A nanobody against the ribonuclease VapC

The target was the bacterial ribonuclease VapC, and the binder was a nanobody of 118 residues, numbered sequentially rather than by an antibody scheme. All structures were modelled, and effects on binding were judged by a computed score for the interface, not by experiment.

Target sequence: MTSRAVFVDTGAWVALRYRRDSRHTTARTLLERLHTDGLGLVTTEWVLAETVTLLKARGAVDHAIALGEAMQSGQLGLFVESTPDRRRKAWQLFRRYRARAVGYVDCTSFAIMEELALRSYFGFDDDFAKAGFVAYG

Starting design: EVQLVESGGGLVQPGGSLRLSCAASDYTDSIFLMGWYRQAPGKGREFVAAIGNLGTTRYADSVKGRFTISRDNSKNTVYLQMNSLRAEDTAVYYCAALVRGYNEYDYWGQGTQVTVSS

Backbone model:
Amino acid sequence: MTSRAVFVDTGAWVALRYRRDSRHTTARTLLERLHTDGLGLVTTEWVLAETVTLLKARGAVDHAIALGEAMQSGQLGLFVESTPDRRRKAWQLFRRYRARAVGYVDCTSFAIMEELALRSYFGFDDDFAKAGFVAYG
Amino acid sequence: EVQLVESGGGLVQPGGSLRLSCAASDYTDSIFLMGWYRQAPGKGREFVAAIGNLGTTRYADSVKGRFTISRDNSKNTVYLQMNSLRAEDTAVYYCAALVRGYNEYDYWGQGTQVTVSS
Repeated sequence: MTSRAVFVDTGAWVALRYRRDSRHTTARTLLERLHTDGLGLVTTEWVLAETVTLLKARGAVDHAIALGEAMQSGQLGLFVESTPDRRRKAWQLFRRYRARAVGYVDCTSFAIMEELALRSYFGFDDDFAKAGFVAYG
Repeated sequence: EVQLVESGGGLVQPGGSLRLSCAASDYTDSIFLMGWYRQAPGKGREFVAAIGNLGTTRYADSVKGRFTISRDNSKNTVYLQMNSLRAEDTAVYYCAALVRGYNEYDYWGQGTQVTVSS
């Protein structure tokens, strides 16, 4: 995956791995299209933390463990870890969004997407579109 | 099609400064990222700096602390302030813009020469 990728947000991971999620069928269809289009996937350590916490809270701890291991191994695409520079950039965005309901994990995602030149995301959070990113699908 | 026009290159002594500008025109969509690449004779094109719509900046290690990228959103113009210039900074500097969002720069300028020499 040397040229084209899509950022995968928490909502997409949850929809893919939690069959009772109302967006499950939509998420699977989009993932199949991503593969057909030859697009790589990118996600982050912060998205991992948010995703597995939500899955466990929904009673899907075995799915959370399996997904977390697959993410960290790189099996699901590029797994981006935090660094001091990345934390600082995300924190700067978090401060900028103090007056808006934009969470810290979203700020980490926005910073990583700009760092990696990724405009497109796979996810269901309107805050990405409001920040100028483009939904895949 | 997006058009990118660079300016500000020239000849400068080591330790000197230059400021490059790149103005974008003919765009119909917002430009996601703008940045600078450079190419010295006999070498490949290398990344210098980039800035996004949200103001996130990124720099090559070789220029950190010496170069500053900035962006005027109202004019879709990006600037590269180059301080403490060295002979190894000698290159043609290209402006680039990313519109489509698949980490491939879509548009490139014609380039402006920067020469650092005694």

The starting design sat against the target with all three binding loops. In CDR1, Phe32 lay on the target's Glu114, Ala117, Leu118, Arg119 and Phe133, while Ser30 hydrogen-bonded to Arg119. CDR2 met a helical surface, where Asn53, Leu54 and Thr56 all made hydrogen bonds to target Glu114. CDR3 followed the target's Ala117 to Ser120 through backbone hydrogen bonds and reached its Arg4 and Leu39. Each trial was made on the best design so far, called the working design, and compared with it.

Trial 1. F32H+N103D was inferior by the score. In CDR1, Phe32 had covered a largely nonpolar patch including target Leu118 and Phe133. In CDR3, Asn103 had hydrogen-bonded to the backbones of target Arg4 and Ala117. The variant had no reliable pose. Histidine is more polar than phenylalanine, and aspartate lacks asparagine's side-chain hydrogen-bond donor, so either could have been responsible.

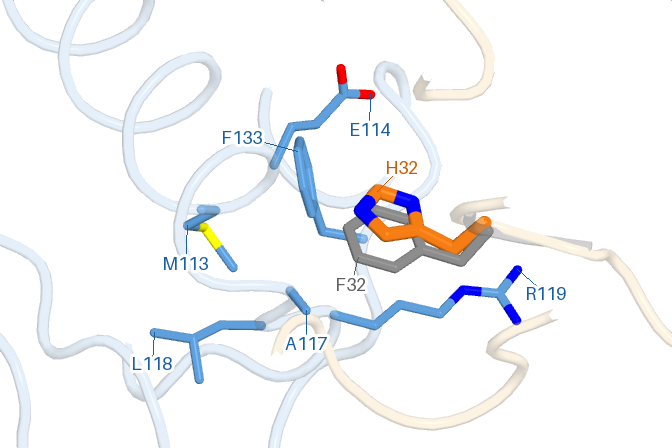
F32H overlaid on the earlier pose near Leu118, Arg119 and Phe133, with the old side chain gray, the new one orange and target residues blue. Here and below, any dashes link polar atoms that lie close in one sampled model; the discussion ignores those that don't recur across predictions.

Trial 2. G101W made the nanobody less likely to bind, by the model. Gly101 in CDR3 had paired its backbone with those of target Arg119 and Ser120, and with tryptophan the binder could not be placed confidently. Such a close approach probably left little room for a large side chain.

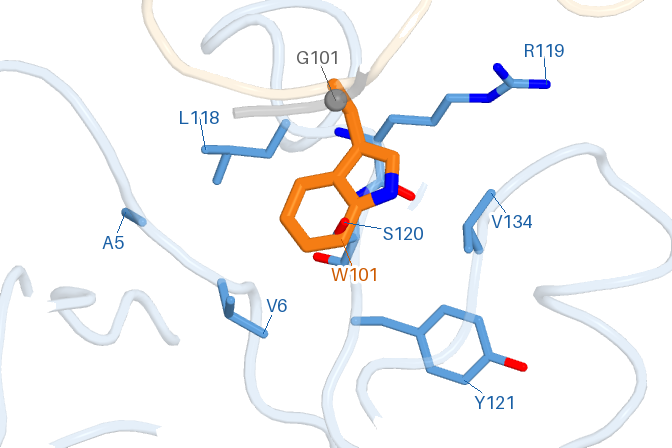
G101W overlaid on the earlier pose near target Leu118, Arg119 and Ser120.

Trial 3. R58K scored as superior and became the working design. Arg58 in CDR2 had rested against target Glu115 and hydrogen-bonded to its backbone, whereas lysine kept the positive charge but only grazed that residue. The contacts did not explain the gain, though they suggested that this hydrogen bond was dispensable.

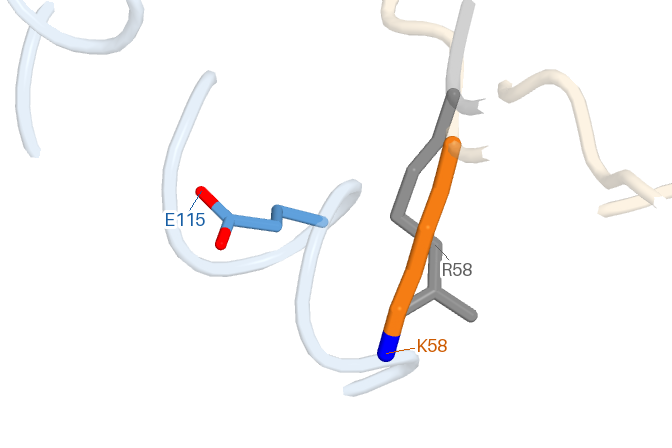
R58K beside target Glu115.

Trial 4. F32I+R100W was far inferior by the score, and no dependable pose emerged. Isoleucine removed the broad aromatic ring that Phe32 had laid across the target, while tryptophan replaced a CDR3 arginine that had scarcely reached target Arg119. Lost packing was a plausible cause, but the two replacements could not be separated.

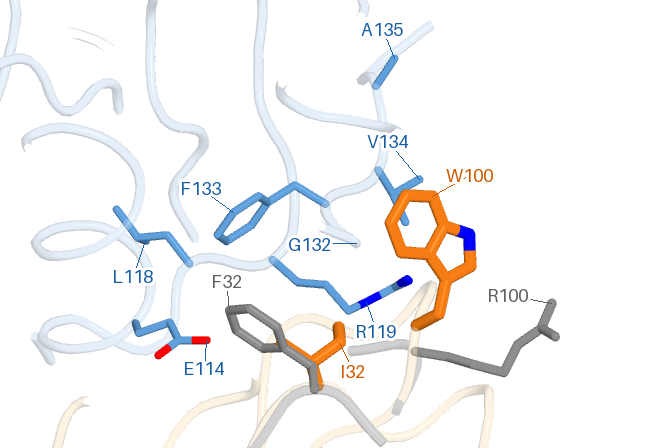
F32I+R100W overlaid on the earlier pose near target Leu118, Arg119 and Phe133.

Trial 5. With G52A, the model rated binding much less likely. Gly52 in CDR2 had only brushed target Glu114, yet one added methyl group left the pose uncertain. Glycine may have provided the space or backbone shape that its neighbours needed to hydrogen-bond to that glutamate.

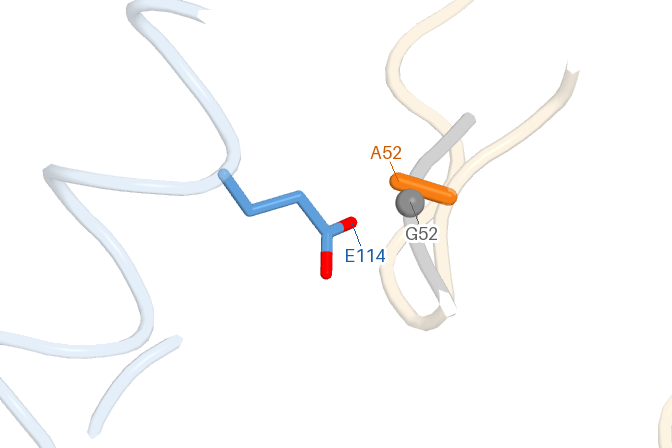
G52A beside target Glu114.

Trial 6. L54P proved far inferior by the score and gave no trustworthy pose. The side chain of Leu54 in CDR2 had nestled against target Phe110, Glu114 and Phe133, and its backbone had hydrogen-bonded to Arg96 and Glu114. Proline has a shorter reach, restricts the backbone and has no amide hydrogen to donate, so it probably disturbed both roles.

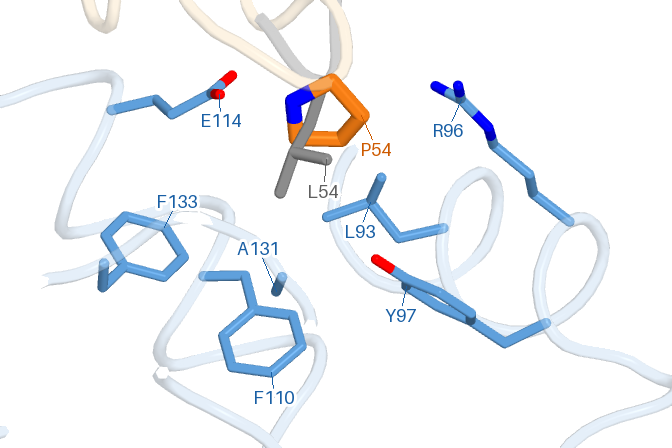
L54P overlaid on the earlier pose near target Arg96, Phe110, Glu114 and Phe133.

Trial 7. Y102R left the design much less likely to bind, by the model. The ring of Tyr102 in CDR3 had leaned on target Arg4, Val6 and Leu39, and the arginine variant found no convincing placement. A positive charge beside Arg4, with no aromatic face for the nonpolar residues, was probably a poor match.

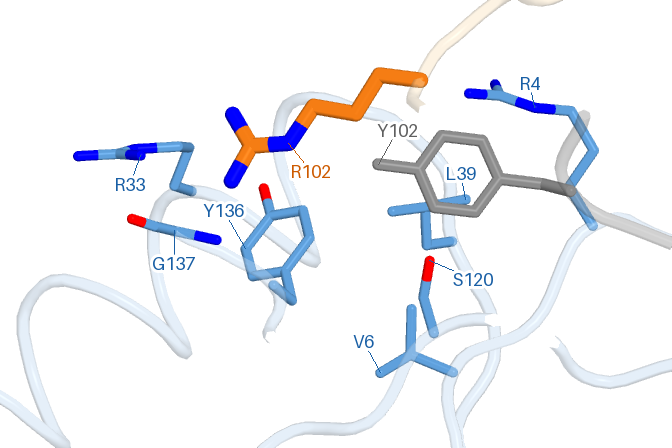
Y102R overlaid on the earlier pose near target Arg4, Val6 and Leu39.

Trial 8. The score placed R100Y far below the working design. Arg100 had made only marginal contact with target Arg119, so direct contacts did not explain why the pose became unreliable. As in trial 4, this position had received an aromatic ring, but here the replacement alone was enough, perhaps through an effect on the shape of CDR3.

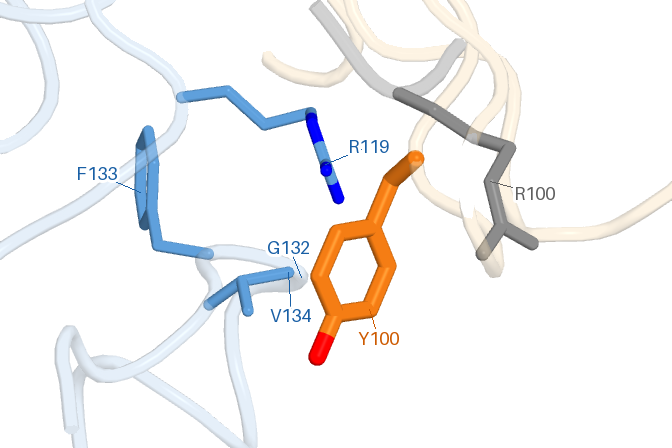
R100Y overlaid on the earlier pose near target Arg119 and Phe133.

Trial 9. L33I+L98M was more likely to bind, by the model, and both replacements were carried forward. Ile33 in CDR1 and Met98 in CDR3 lay against target Ala117, as the leucines had. Position 98 no longer touched Arg119, and a backbone hydrogen bond that binder Thr57 had by then formed to target Lys89 was lost. A better nonpolar fit around the small alanine was possible, but the contacts showed no clear gain, and neither replacement could be credited alone.

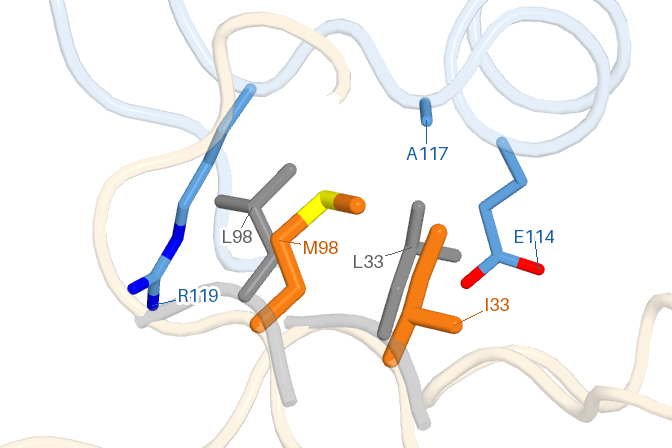
L33I+L98M near target Glu114, Ala117 and Arg119.

Trial 10. Y102W came out far inferior by the score. In this working design, Tyr102 had contacted target Arg4 and Leu39 and hydrogen-bonded to Ser120. Tryptophan kept the aromatic character but was larger and lacked the hydroxyl, and the model could not settle on a pose. Losing the bond to Ser120 may have mattered in this setting.

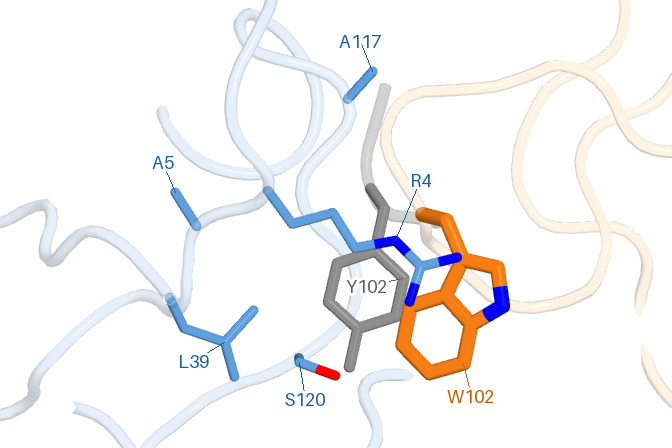
Y102W overlaid on the earlier pose near target Arg4, Leu39 and Ser120.

Trial 11. D29S+T56I was superior by the score, and the working design took both. In CDR1, Ser29 gave up the salt bridge that Asp29 had been making with target Arg119 and formed no stable contact. In CDR2, Ile56 lost threonine's side-chain hydrogen bond to target Glu114 but kept the backbone one, and its packing spread to Lys89, Leu93 and Ala111. Binder Thr57 also regained its bond to Lys89. Wider nonpolar contact with the helices seemed the likelier source of the gain, although T56I was not tested alone.

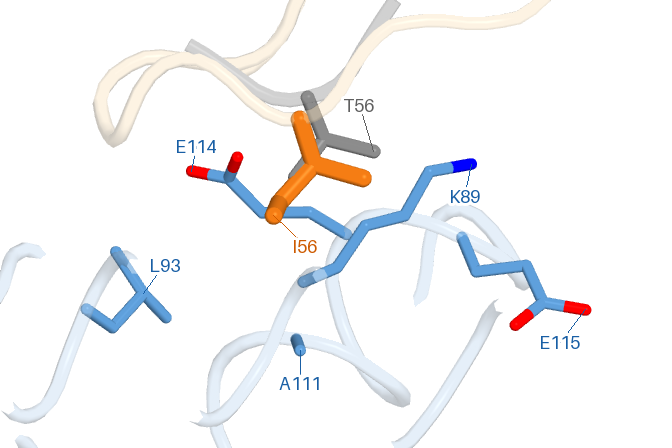
T56I among target Lys89, Leu93, Ala111 and Glu114.

Trial 12. For G52Q+T57S, predicted binding was much less likely, and the pose was poorly defined. Gly52 had sat at the edge of target Glu114, and Thr57 had bonded to Lys89 through its backbone, which serine could in principle also do. Since even alanine had been unfavorable at position 52, glutamine was the stronger suspect, but the serine was not cleared.

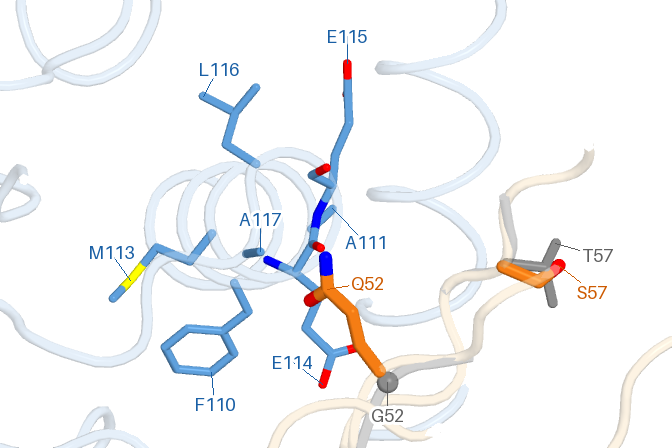
G52Q+T57S overlaid on the earlier pose near target Ala111, Glu114 and Glu115.

Trial 13. Y102W, tried again, was superior by the score and was retained. Tyr102 had by now been resting on target Arg4 alone, and tryptophan reached both Arg4 and Leu39. The background differed from trial 10 only by D29S+T56I, and the tyrosine no longer had a bond to Ser120 to lose. This may have let the larger ring pay off, although the reversal could also have reflected variability in the modelling.

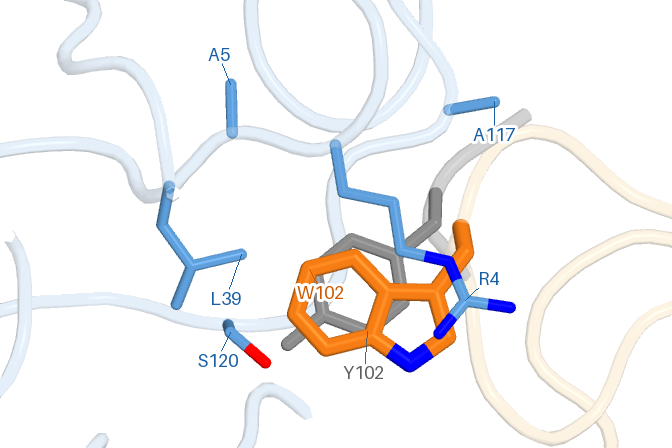
Y102W beside target Arg4, Leu39 and Ser120.

Trial 14. I56Y+R100W was much less likely to bind, by the model, which offered no firm pose. Ile56 had fitted against target Lys89, Ala111 and Glu114, where tyrosine may have been too bulky. Arg100 had hardly touched target Arg119, but every variant with an aromatic residue there had fared badly, so position 56 could not be singled out.

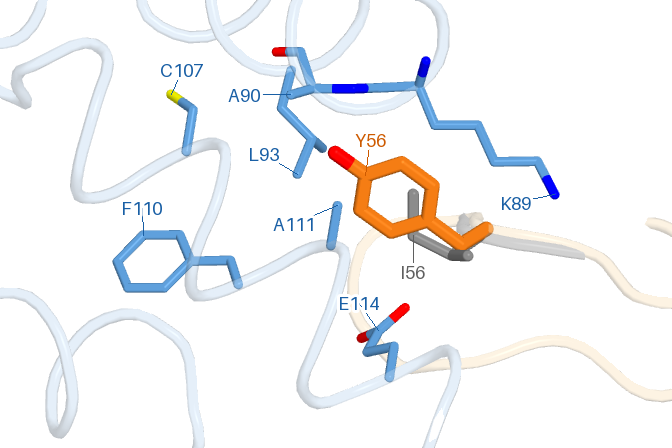
I56Y overlaid on the earlier pose near target Lys89, Ala111 and Glu114.

Trial 15. By the score, S30R+W102E was inferior. Arg30 in CDR1 kept the backbone hydrogen bond to target Arg119 but lost the one from serine's side chain, and it brought like charges together. Glu102 gained a salt bridge to target Arg4 and a backbone hydrogen bond to Ala117, while giving up Leu39. The new polar contacts apparently did not offset the losses at one or both positions.

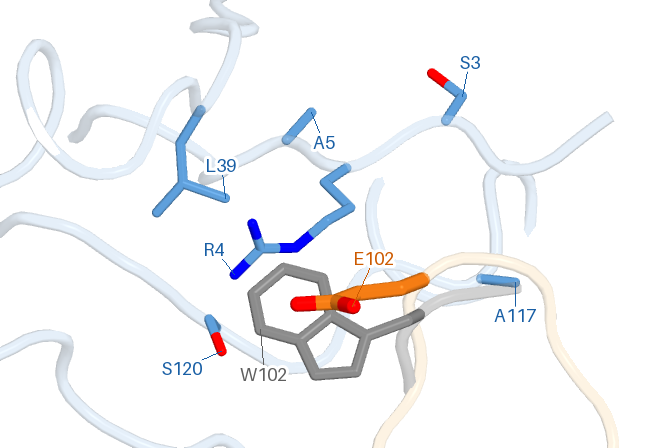
W102E beside target Arg4, Leu39 and Ala117.

Trial 16. G101Y was far inferior by the score. Gly101 had by then only skimmed target Ala117, Leu118 and Arg119, and tyrosine made similarly faint contact with Arg119 and Ser120. Elsewhere, binder Ser30 lost its backbone bond to Arg119, Phe32 its contact with Glu114, and Asn103 its backbone bond to Ala117. Together with trial 2, this suggested that bulk here displaced the surrounding loops.

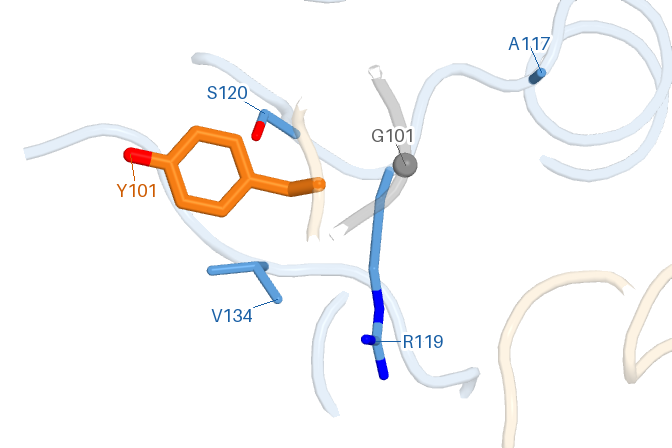
G101Y near target Ala117, Arg119 and Ser120.

The best design overall came from trial 13 and carried D29S+L33I+T56I+R58K+L98M+Y102W. It was far superior to the start by the score, and its interface was predicted with confidence.

Final design: EVQLVESGGGLVQPGGSLRLSCAASDYTSSIFIMGWYRQAPGKGREFVAAIGNLGITKYADSVKGRFTISRDNSKNTVYLQMNSLRAEDTAVYYCAAMVRGWNEYDYWGQGTQVTVSS

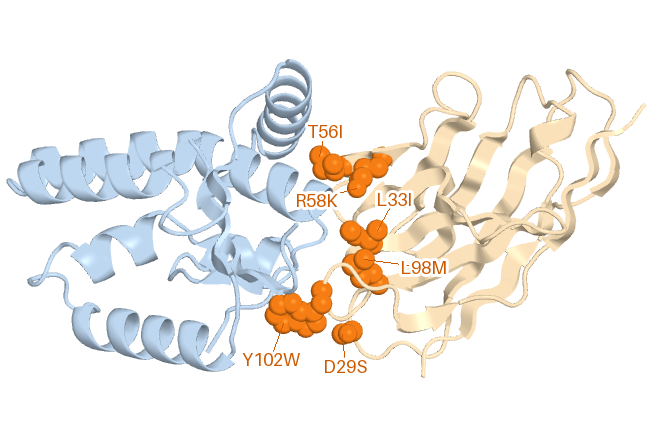
The whole final complex, with the target pale blue, the binder pale orange and side chains that differ from the start as orange spheres.

The predictions favored a binder that combined nonpolar packing with backbone hydrogen bonds around the target's Glu114, Ala117 and Arg119. Phe32 and Leu54 covered the patch around target Phe133, Ile56 supplied a branched nonpolar side chain against Lys89 and Ala111, and Ile33 and Met98 met Ala117. Position 102 suited an aromatic ring against target Arg4 and Leu39, with the choice of tryptophan or tyrosine depending on the background. The binder's backbone bonded to Glu114 at positions 53, 54 and 56, to Arg119 at 30 and 99, and to Ala117 at 103. The Ser30 hydroxyl added a bond to Arg119, and Glu104 formed a salt bridge with Arg4.

The predictions disfavored larger residues in place of Gly52 or Gly101, proline at 54, aromatic rings at 100 and arginine at 102. Replacing Phe32 or Ser30, or putting glutamate at 102, also looked unfavorable, though only in paired replacements. Neither faint contact nor a new salt bridge was a safe guide: Gly52, Arg100 and Gly101 made little contact yet tolerated none of the replacements tried, while one variant improved despite losing a salt bridge and another declined despite gaining one.